The target is RsfS from Succinivibrionaceae, a ribosomal silencing factor that keeps the two bacterial ribosomal subunits from joining. The binder is a nanobody, numbered sequentially along its chain.

Target sequence: MTNQAIIENITSAIEDIKGRDISVIDVRETSDVADYYMICTGTSTRHTTAIAEKVSESLHRSGIRTYGIEGEKSGDWVLLDAGSVILHVMIPQARDDYQLEKLYTA

Starting nanobody: QVQLQESGGGLVQPGGSLRLSCAASGSVSSIFMIGWYRQVPGKERELVATITVDGPTIFADSARGRFTISRGNAKNTVYLQMNNLKPEDTAVYYCWSVNWKDPGSPTWGQGTQVTVSS

Modelled complex:
Amino acid sequence: MTNQAIIENITSAIEDIKGRDISVIDVRETSDVADYYMICTGTSTRHTTAIAEKVSESLHRSGIRTYGIEGEKSGDWVLLDAGSVILHVMIPQARDDYQLEKLYTA
Amino acid sequence: QVQLQESGGGLVQPGGSLRLSCAASGSVSSIFMIGWYRQVPGKERELVATITVDGPTIFADSARGRFTISRGNAKNTVYLQMNNLKPEDTAVYYCWSVNWKDPGSPTWGQGTQVTVSS
């Protein structure tokens, strides 16, 4: 399964459940862990968790393996490991606080 | 769990330099990012600098160009080199980290005082 196909699946699933502000960051030159980081915003801690679960279900329906969801207990920052693509789902405050995009695009 | 121990704070004259250290111990293999916040009494904590496991760094505008952040060879120690210090840099500096296994629940150190005064 190509990175583009994984990114498109994740994007569609996020949009279907009204996730916001999707960023896709190519980290192939900086990370040993993944090829891409994706970041989106959920409006609440329940919404961030729901986005991650929806994306995980969508990936599985398409035969794409996932390796876990972390951070669901708090929901401030939920992480979905899709192998070559890592999805970060954050509430607005967490996204502003941690500045993950700025770290990887600067 | 991760424990963070800061050191290197102290009193310095304006224009001087300090190097802060943060030693991480415990479950350190899952640290995704680590860095420094500072707090002036009566104000909220503010970001100073962050470094990720992958190497990228970010600095607050007030720190950019004067401070550098780096990791030691074992990657369990992070350094903040602070140059050309100004009185407005006076604060308690907290080491802080995000663990990949629980990213929404960061770990904080106890803080180290930096005072810039003549």
């Amino acid at each position: 399964m190509t990175n583009q196909a994984i990114i498109e699946n994740i994007t569609s699933a996020i949009e279907d459940i009204k996730g916001r502000d999707i960023s896709v960051i190519d980290v192939r030159e900086t990370s040993d862990v993944a090829d891409y980081y994706m970041i989106c915003t959920g409006t609440s801690t329940r919404h961030t968790t729901a986005i991650a679960e929806k994306v995980s279900e969508s990936l599985h329906r398409s035969g794409i393996r996932t390796y876990g969801i972390e951070g669901e207990k708090s929901g401030d920052w939920v992480l979905l490991d899709a192998g070559s693509v890592i999805l970060h789902v954050m509430i607005p405050q967490a996204r502003d606080d941690y500045q993950l995009e700025k770290l990887y695009t600067a | 769990q991760v424990q963070l121990q800061e050191s290197g704070g102290g009193l310095v004259q304006p224009g001087g330099s300090l190097r802060l250290s943060c030693a991480a111990s415990g479950s350190v293999s899952s640290i995704f990012m680590i860095g420094w916040y500072r707090q002036v009494p009566g104000k909220e904590r503010e970001l100073v600098a962050t470094i990720t496991v992958d190497g990228p760094t970010i600095f607050a505008d007030s720190a950019r160009g004067r401070f550098t952040i780096s990791r030691g060879n074992a990657k369990n120690t992070v350094y903040l080199q602070m140059n050309n210090l100004k009185p407005e840099d006076t604060a308690v500096y907290y080491c802080w980290s995000v663990n990949w296994k629980d990213p929404g629940s960061p770990t904080w150190g106890q803080g180290t005082q930096v005072t810039v005064s003549s």

The target's site spans strand residues such as Tyr37, Glu70, Trp77 and Leu79, helical residues between Tyr98 and Tyr104, and loops that include Thr30 and Ser31. All structures and outcomes here are inferred from computer predictions, not measured. Substitutions are always in the binder, and each candidate is built on and compared with the current lead, initially the starting nanobody.

Q: What happens with Asp54 to Tyr and Pro103 to Ile?

A: The candidate comes out far behind in the prediction, with no reliable placement. In CDR2, Asp54 hydrogen-bonds to target Ser31, Tyr37 and Tyr104; in CDR3, Pro103 rests against target Glu70, Gly71 and Trp77. Bulky tyrosine may disrupt those bonds, but either substitution could be responsible.

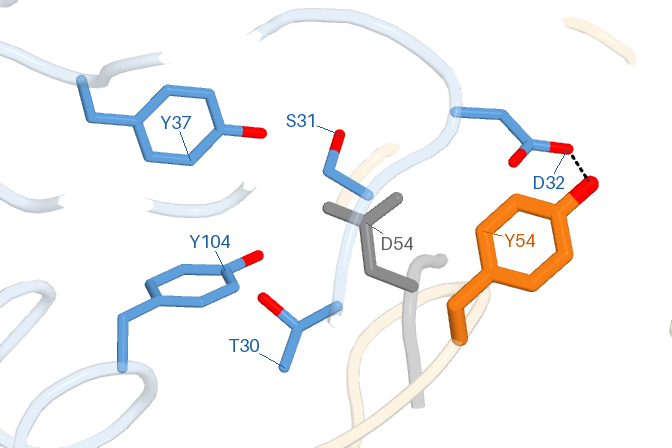
Asp54 to Tyr near target Ser31, Tyr37 and Tyr104, with the old side chain gray, the new one orange and target residues blue. Only one of the repeated predictions is pictured each time, with dashes for its possible hydrogen bonds; the discussion ignores those that don't recur across predictions.

Q: How does Val98 to Ala fare?

A: It is a poorer predicted binder. This CDR3 valine lies against target Trp77 and Tyr98, whereas alanine reaches only Trp77. A methyl group seems too small to cover both rings.

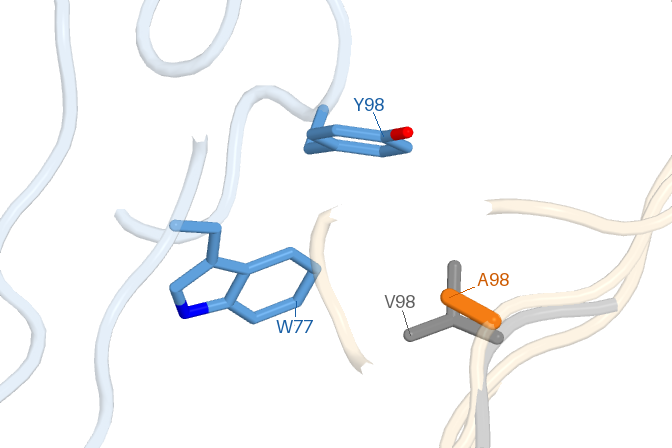
Val98 to Ala beside target Trp77 and Tyr98.

Q: What about Asp54 to Asn with Pro106 to Ala?

A: The pair underperforms badly in silico and yields no dependable pose. Pro106 in CDR3 only grazes target Tyr98. Asparagine keeps aspartate's size but loses its charge and replaces an acceptor with a donor, which may upset the hydrogen bonds. Losing proline's rigidity could also matter.

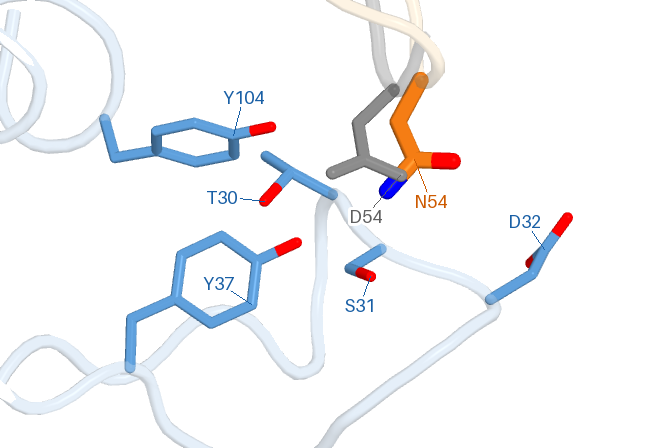
Asp54 to Asn near target Ser31, Tyr37 and Tyr104, with the variant laid onto the earlier pose.

Q: What follows from Val98 to Ile and Asp102 to Glu?

A: This candidate comes out ahead in the prediction and becomes the current lead. Isoleucine keeps contact with target Trp77 and Tyr98, and binder Met33 now meets Trp77 too. In CDR3, Asp102 brushed target Gly71, while glutamate has no lasting contact. Fuller hydrophobic packing is a plausible reason, though neither substitution is tested alone.

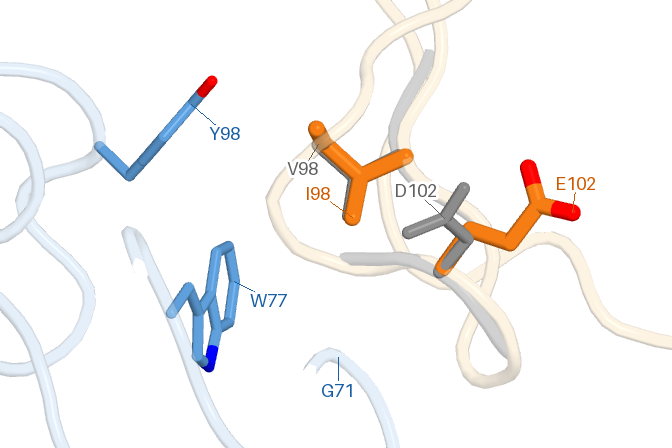
Val98 to Ile and Asp102 to Glu, with target Gly71, Trp77 and Tyr98.

Q: How do Ile98 to Gly and Lys101 to Tyr do together?

A: They are computed to be strongly unfavorable, leaving the binding mode uncertain. Glycine removes the side chain lying against target Trp77 and Tyr98, and tyrosine cannot make the salt bridge that CDR3's Lys101 forms with target Glu70. Either loss may contribute.

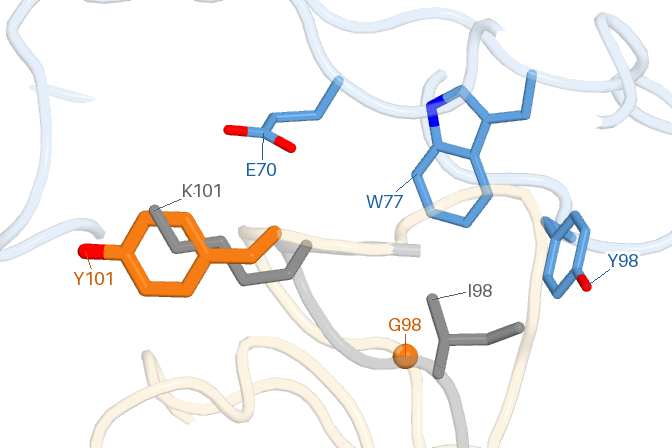
Lys101 to Tyr and Ile98 to Gly, with target Glu70, Trp77 and Tyr98.

Q: What if Asp54 to Gly accompanies Ile98 to Leu?

A: The result is a much poorer predicted binder, without a trustworthy pose. Glycine lacks the carboxylate that bonds to target Tyr37 and Tyr104. Leucine stays hydrophobic but branches differently, so it may also fit target Trp77 and Tyr98 less well.

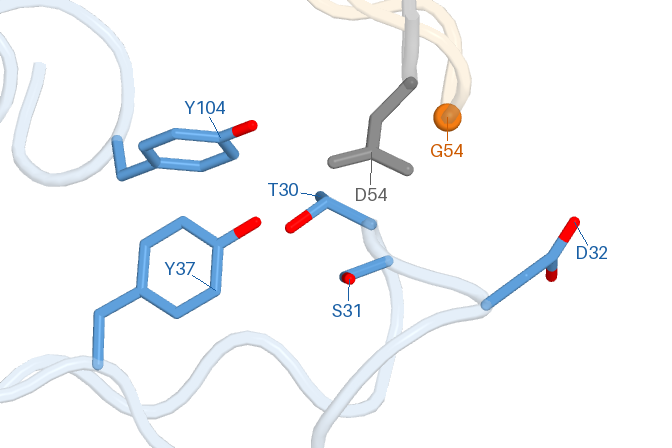
Asp54 to Gly near target Ser31, Tyr37 and Tyr104.

Q: What comes of Pro103 to Ile with Gly104 to Thr?

A: The candidate falls far behind in the prediction and cannot be placed reliably. Pro103 sits against target Glu70, Gly71 and Trp77, while Gly104 skims target Ser74, Asp76 and Trp77. Proline and glycine have unusual backbone preferences, so replacing both may reshape CDR3.

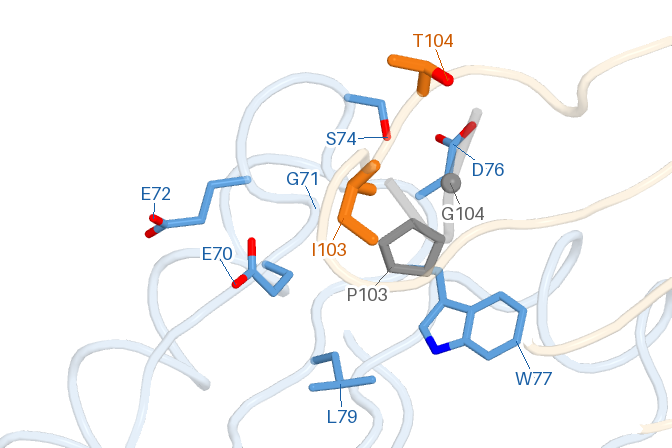
Pro103 to Ile and Gly104 to Thr near target Glu70, Ser74 and Trp77, with the variant laid onto the earlier pose.

Q: And Gly104 to Met with Ser105 to Asn?

A: In silico, this pair underperforms by a wide margin, and no credible pose emerges. Both original CDR3 residues touch the target only lightly, around its Ser74. Larger side chains may crowd the loop or alter its turn, but the contacts do not settle the cause.

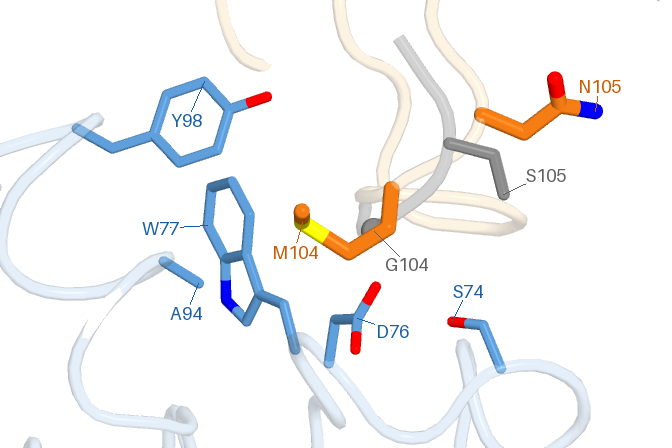
Gly104 to Met and Ser105 to Asn near target Ser74, Asp76 and Trp77.

Q: What does Ile98 to Lys do?

A: It is computed to be highly unfavorable, with no well-defined complex. Isoleucine offers a compact nonpolar surface to target Trp77 and Tyr98. Lysine can interact with aromatic rings, but its length and charge apparently do not suit this spot.

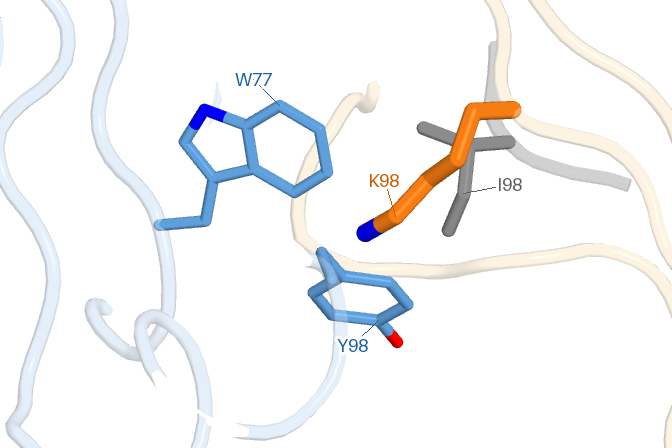
Ile98 to Lys beside target Trp77 and Tyr98.

Q: How does Trp96 to Glu compare?

A: It outperforms the current lead in silico and takes its place. At the base of CDR3, tryptophan simply leans on target Tyr98. Glutamate keeps that contact and adds a hydrogen bond, which probably explains the gain, since a carboxylate pairs well with a tyrosine hydroxyl. Binder Asp54 meanwhile loses contact with target Thr30.

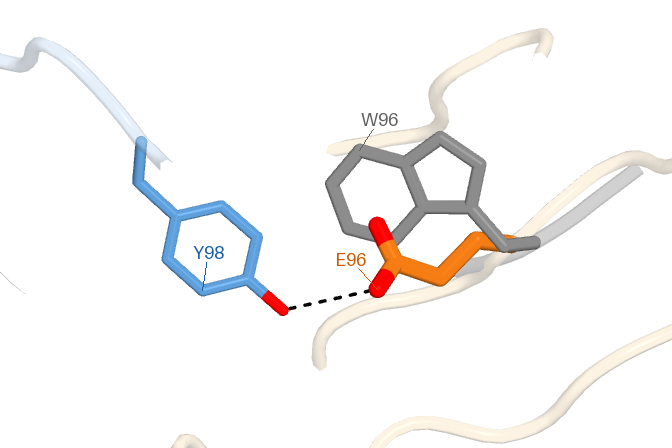
Trp96 to Glu beside target Tyr98.

Q: What results from Ile98 to Leu and Gly104 to Phe?

A: The prediction puts this candidate far behind, with its placement unresolved. Leucine changes the shape facing target Trp77 and Tyr98, and phenylalanine adds a ring where glycine just skirted target Ser74, Asp76 and Trp77. Crowding is plausible, but the two effects cannot be separated.

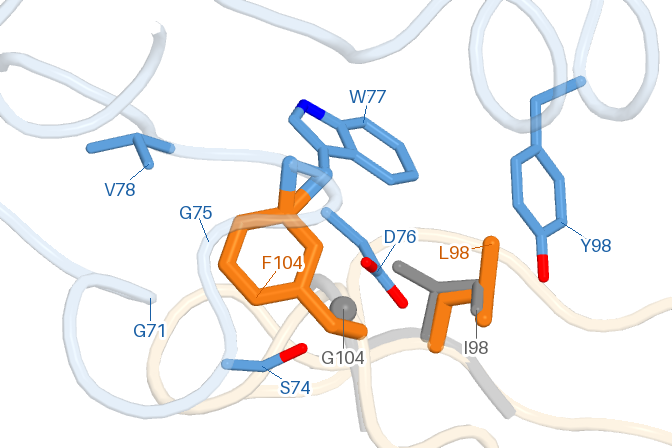
Gly104 to Phe and Ile98 to Leu near target Ser74, Asp76, Trp77 and Tyr98.

Q: How about Phe32 to Arg with Thr57 to Trp?

A: Together they make a far poorer predicted binder that lacks a convincing pose. Phe32 in CDR1 nestles among target Tyr37, Trp77, His88, Leu100 and Tyr104, largely nonpolar surroundings that probably disfavor arginine. Thr57 in CDR2 hardly meets target Leu103, though tryptophan's bulk there could also interfere.

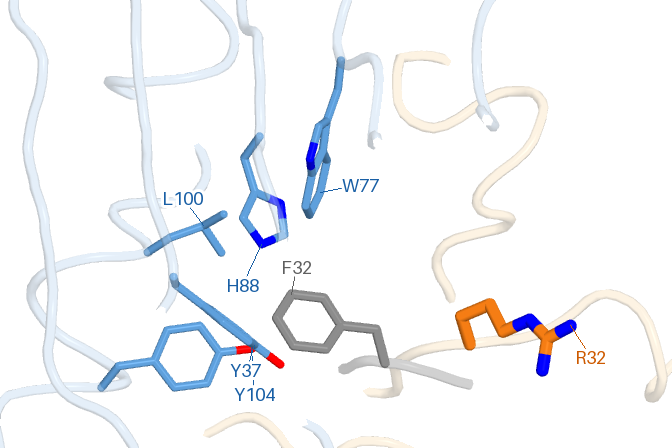
Phe32 to Arg among target Tyr37, Trp77, His88, Leu100 and Tyr104.

Q: What is the effect of Ile58 to Leu and Asn99 to Ser?

A: The pair is computed to be favorable, and this candidate becomes the current lead. In CDR2, leucine meets target Gln99, Lys102 and Leu103, just as isoleucine did. Neither residue at CDR3 position 99 holds a target contact, though neighboring Trp100 trades target His88 for Val33. These contacts do not clearly explain the gain.

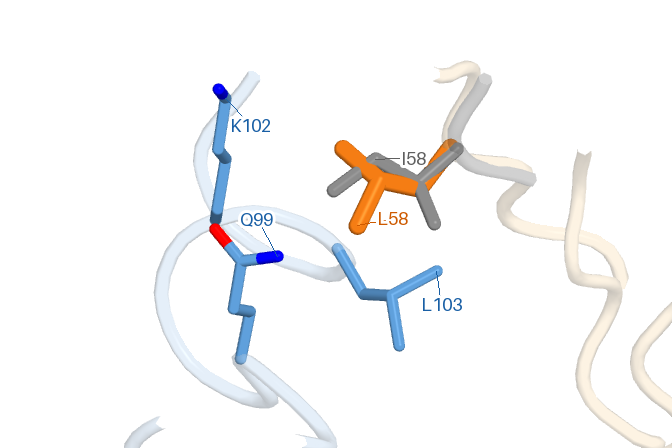
Ile58 to Leu beside target Gln99, Lys102 and Leu103.

Q: Where do Pro103 to Glu and Ser105 to Ala leave the design?

A: It comes out far behind in the prediction. Proline, which now lies on target Trp77 and Leu79, gives way to a glutamate that instead forms a salt bridge with target Lys73. Alanine loses serine's faint contact with target Ser74, and binder Phe32 gains one with target Tyr104. The new contacts apparently cannot offset what is lost, perhaps proline's packing or rigidity.

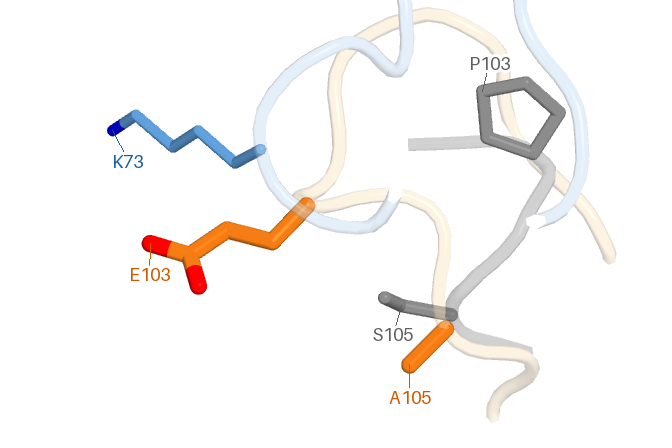
Pro103 to Glu and Ser105 to Ala with target Lys73, the old binder laid onto the new pose.

Q: What happens with Asp54 to Leu and Thr57 to Asp?

A: The candidate underperforms heavily in silico, and its pose is unreliable. Leucine's side chain cannot hydrogen-bond to target Ser31, Tyr37 or Tyr104, while the new aspartate puts a charge near target Leu103. Either may be costly.

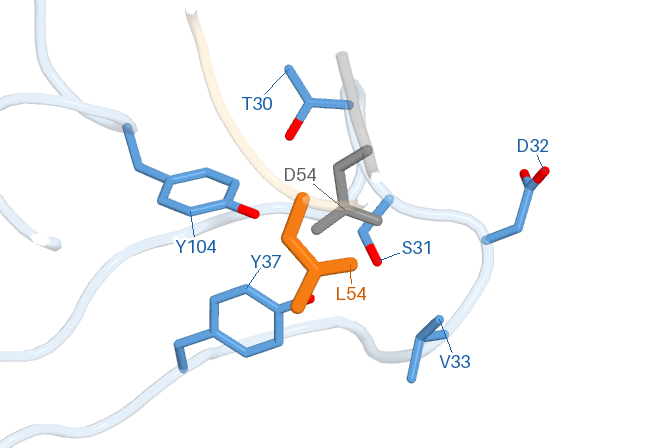
Asp54 to Leu near target Ser31, Tyr37 and Tyr104, with the variant laid onto the earlier pose.

Q: How do Pro56 to Ile and Lys101 to Tyr fare?

A: They give a much poorer predicted binder. In CDR2, isoleucine keeps proline's contacts with target Leu103 and Tyr104 and adds Thr30. Tyrosine settles against target Glu70, which lysine by now only brushes. However, binder Asp54 shifts toward target Thr30, losing its bond to Tyr37 and its packing against Tyr104, and binder Trp100 also leaves Tyr37. These indirect losses may outweigh the gains.

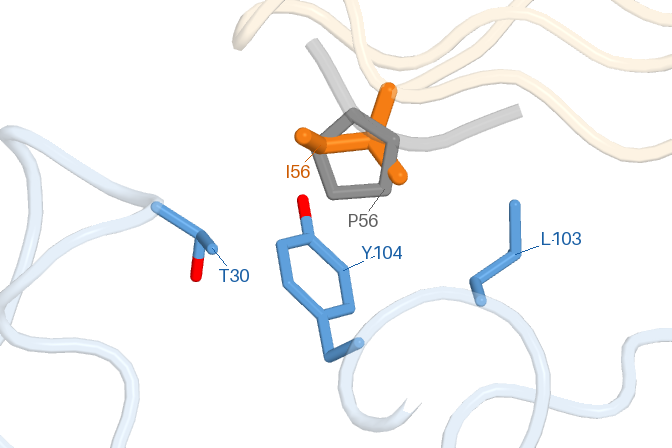
Pro56 to Ile beside target Thr30, Leu103 and Tyr104.

Q: What about Leu58 to Pro with Pro103 to Trp?

A: This combination is computed to be very unfavorable. Tryptophan touches target Glu70 and His88 as well as Trp77 and Leu79, and hydrogen-bonds to Trp77's backbone. But proline at 58 gives up target Gln99, Lys102 and Leu103. Binder Met33 and Thr52 also lose target Leu100 and Leu103 respectively, although binder Pro56 gains target Thr30. A loosened hold on the helical residues may be the cause.

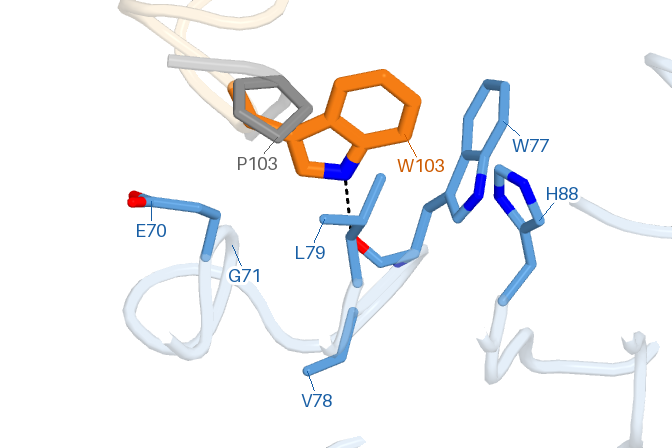
Pro103 to Trp near target Glu70, Trp77, Leu79 and His88, with the old binder laid onto the new pose.

The best design overall carries Ile58 to Leu, Trp96 to Glu, Val98 to Ile, Asn99 to Ser and Asp102 to Glu. It is a far better predicted binder than the start, with a confidently modelled interface.

Final nanobody: QVQLQESGGGLVQPGGSLRLSCAASGSVSSIFMIGWYRQVPGKERELVATITVDGPTLFADSARGRFTISRGNAKNTVYLQMNNLKPEDTAVYYCESISWKEPGSPTWGQGTQVTVSS

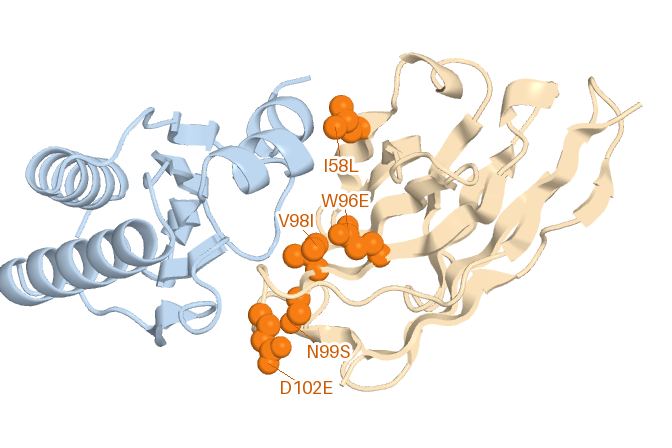
The final complex, with the target pale blue, the binder pale orange and side chains that differ from the start as orange spheres.

The predictions favor nonpolar cover for this target's aromatic patch: binder Phe32 against target Tyr37, Trp77 and Leu100, supported by binder Met33, and Trp100 against target Val33, Leu79 and Ile86. Binder position 98 suits a branched hydrophobic residue, isoleucine in the best design, that reaches both target Trp77 and Tyr98. Binder Pro56 and Leu58 cover target Leu103.

They also favor hydrogen-bond partners for the target's tyrosines: binder Glu96 for Tyr98, Thr52 for Tyr104, and Asp54 for Tyr37 and Tyr104 as well as Ser31.

In the binder, they argue against alanine or lysine at 98 and suggest keeping Asp54, Pro103 and Gly104. Every candidate replacing one of those three falls far behind in the prediction, though always with a second substitution present. Avoid adding contacts at the expense of these anchors.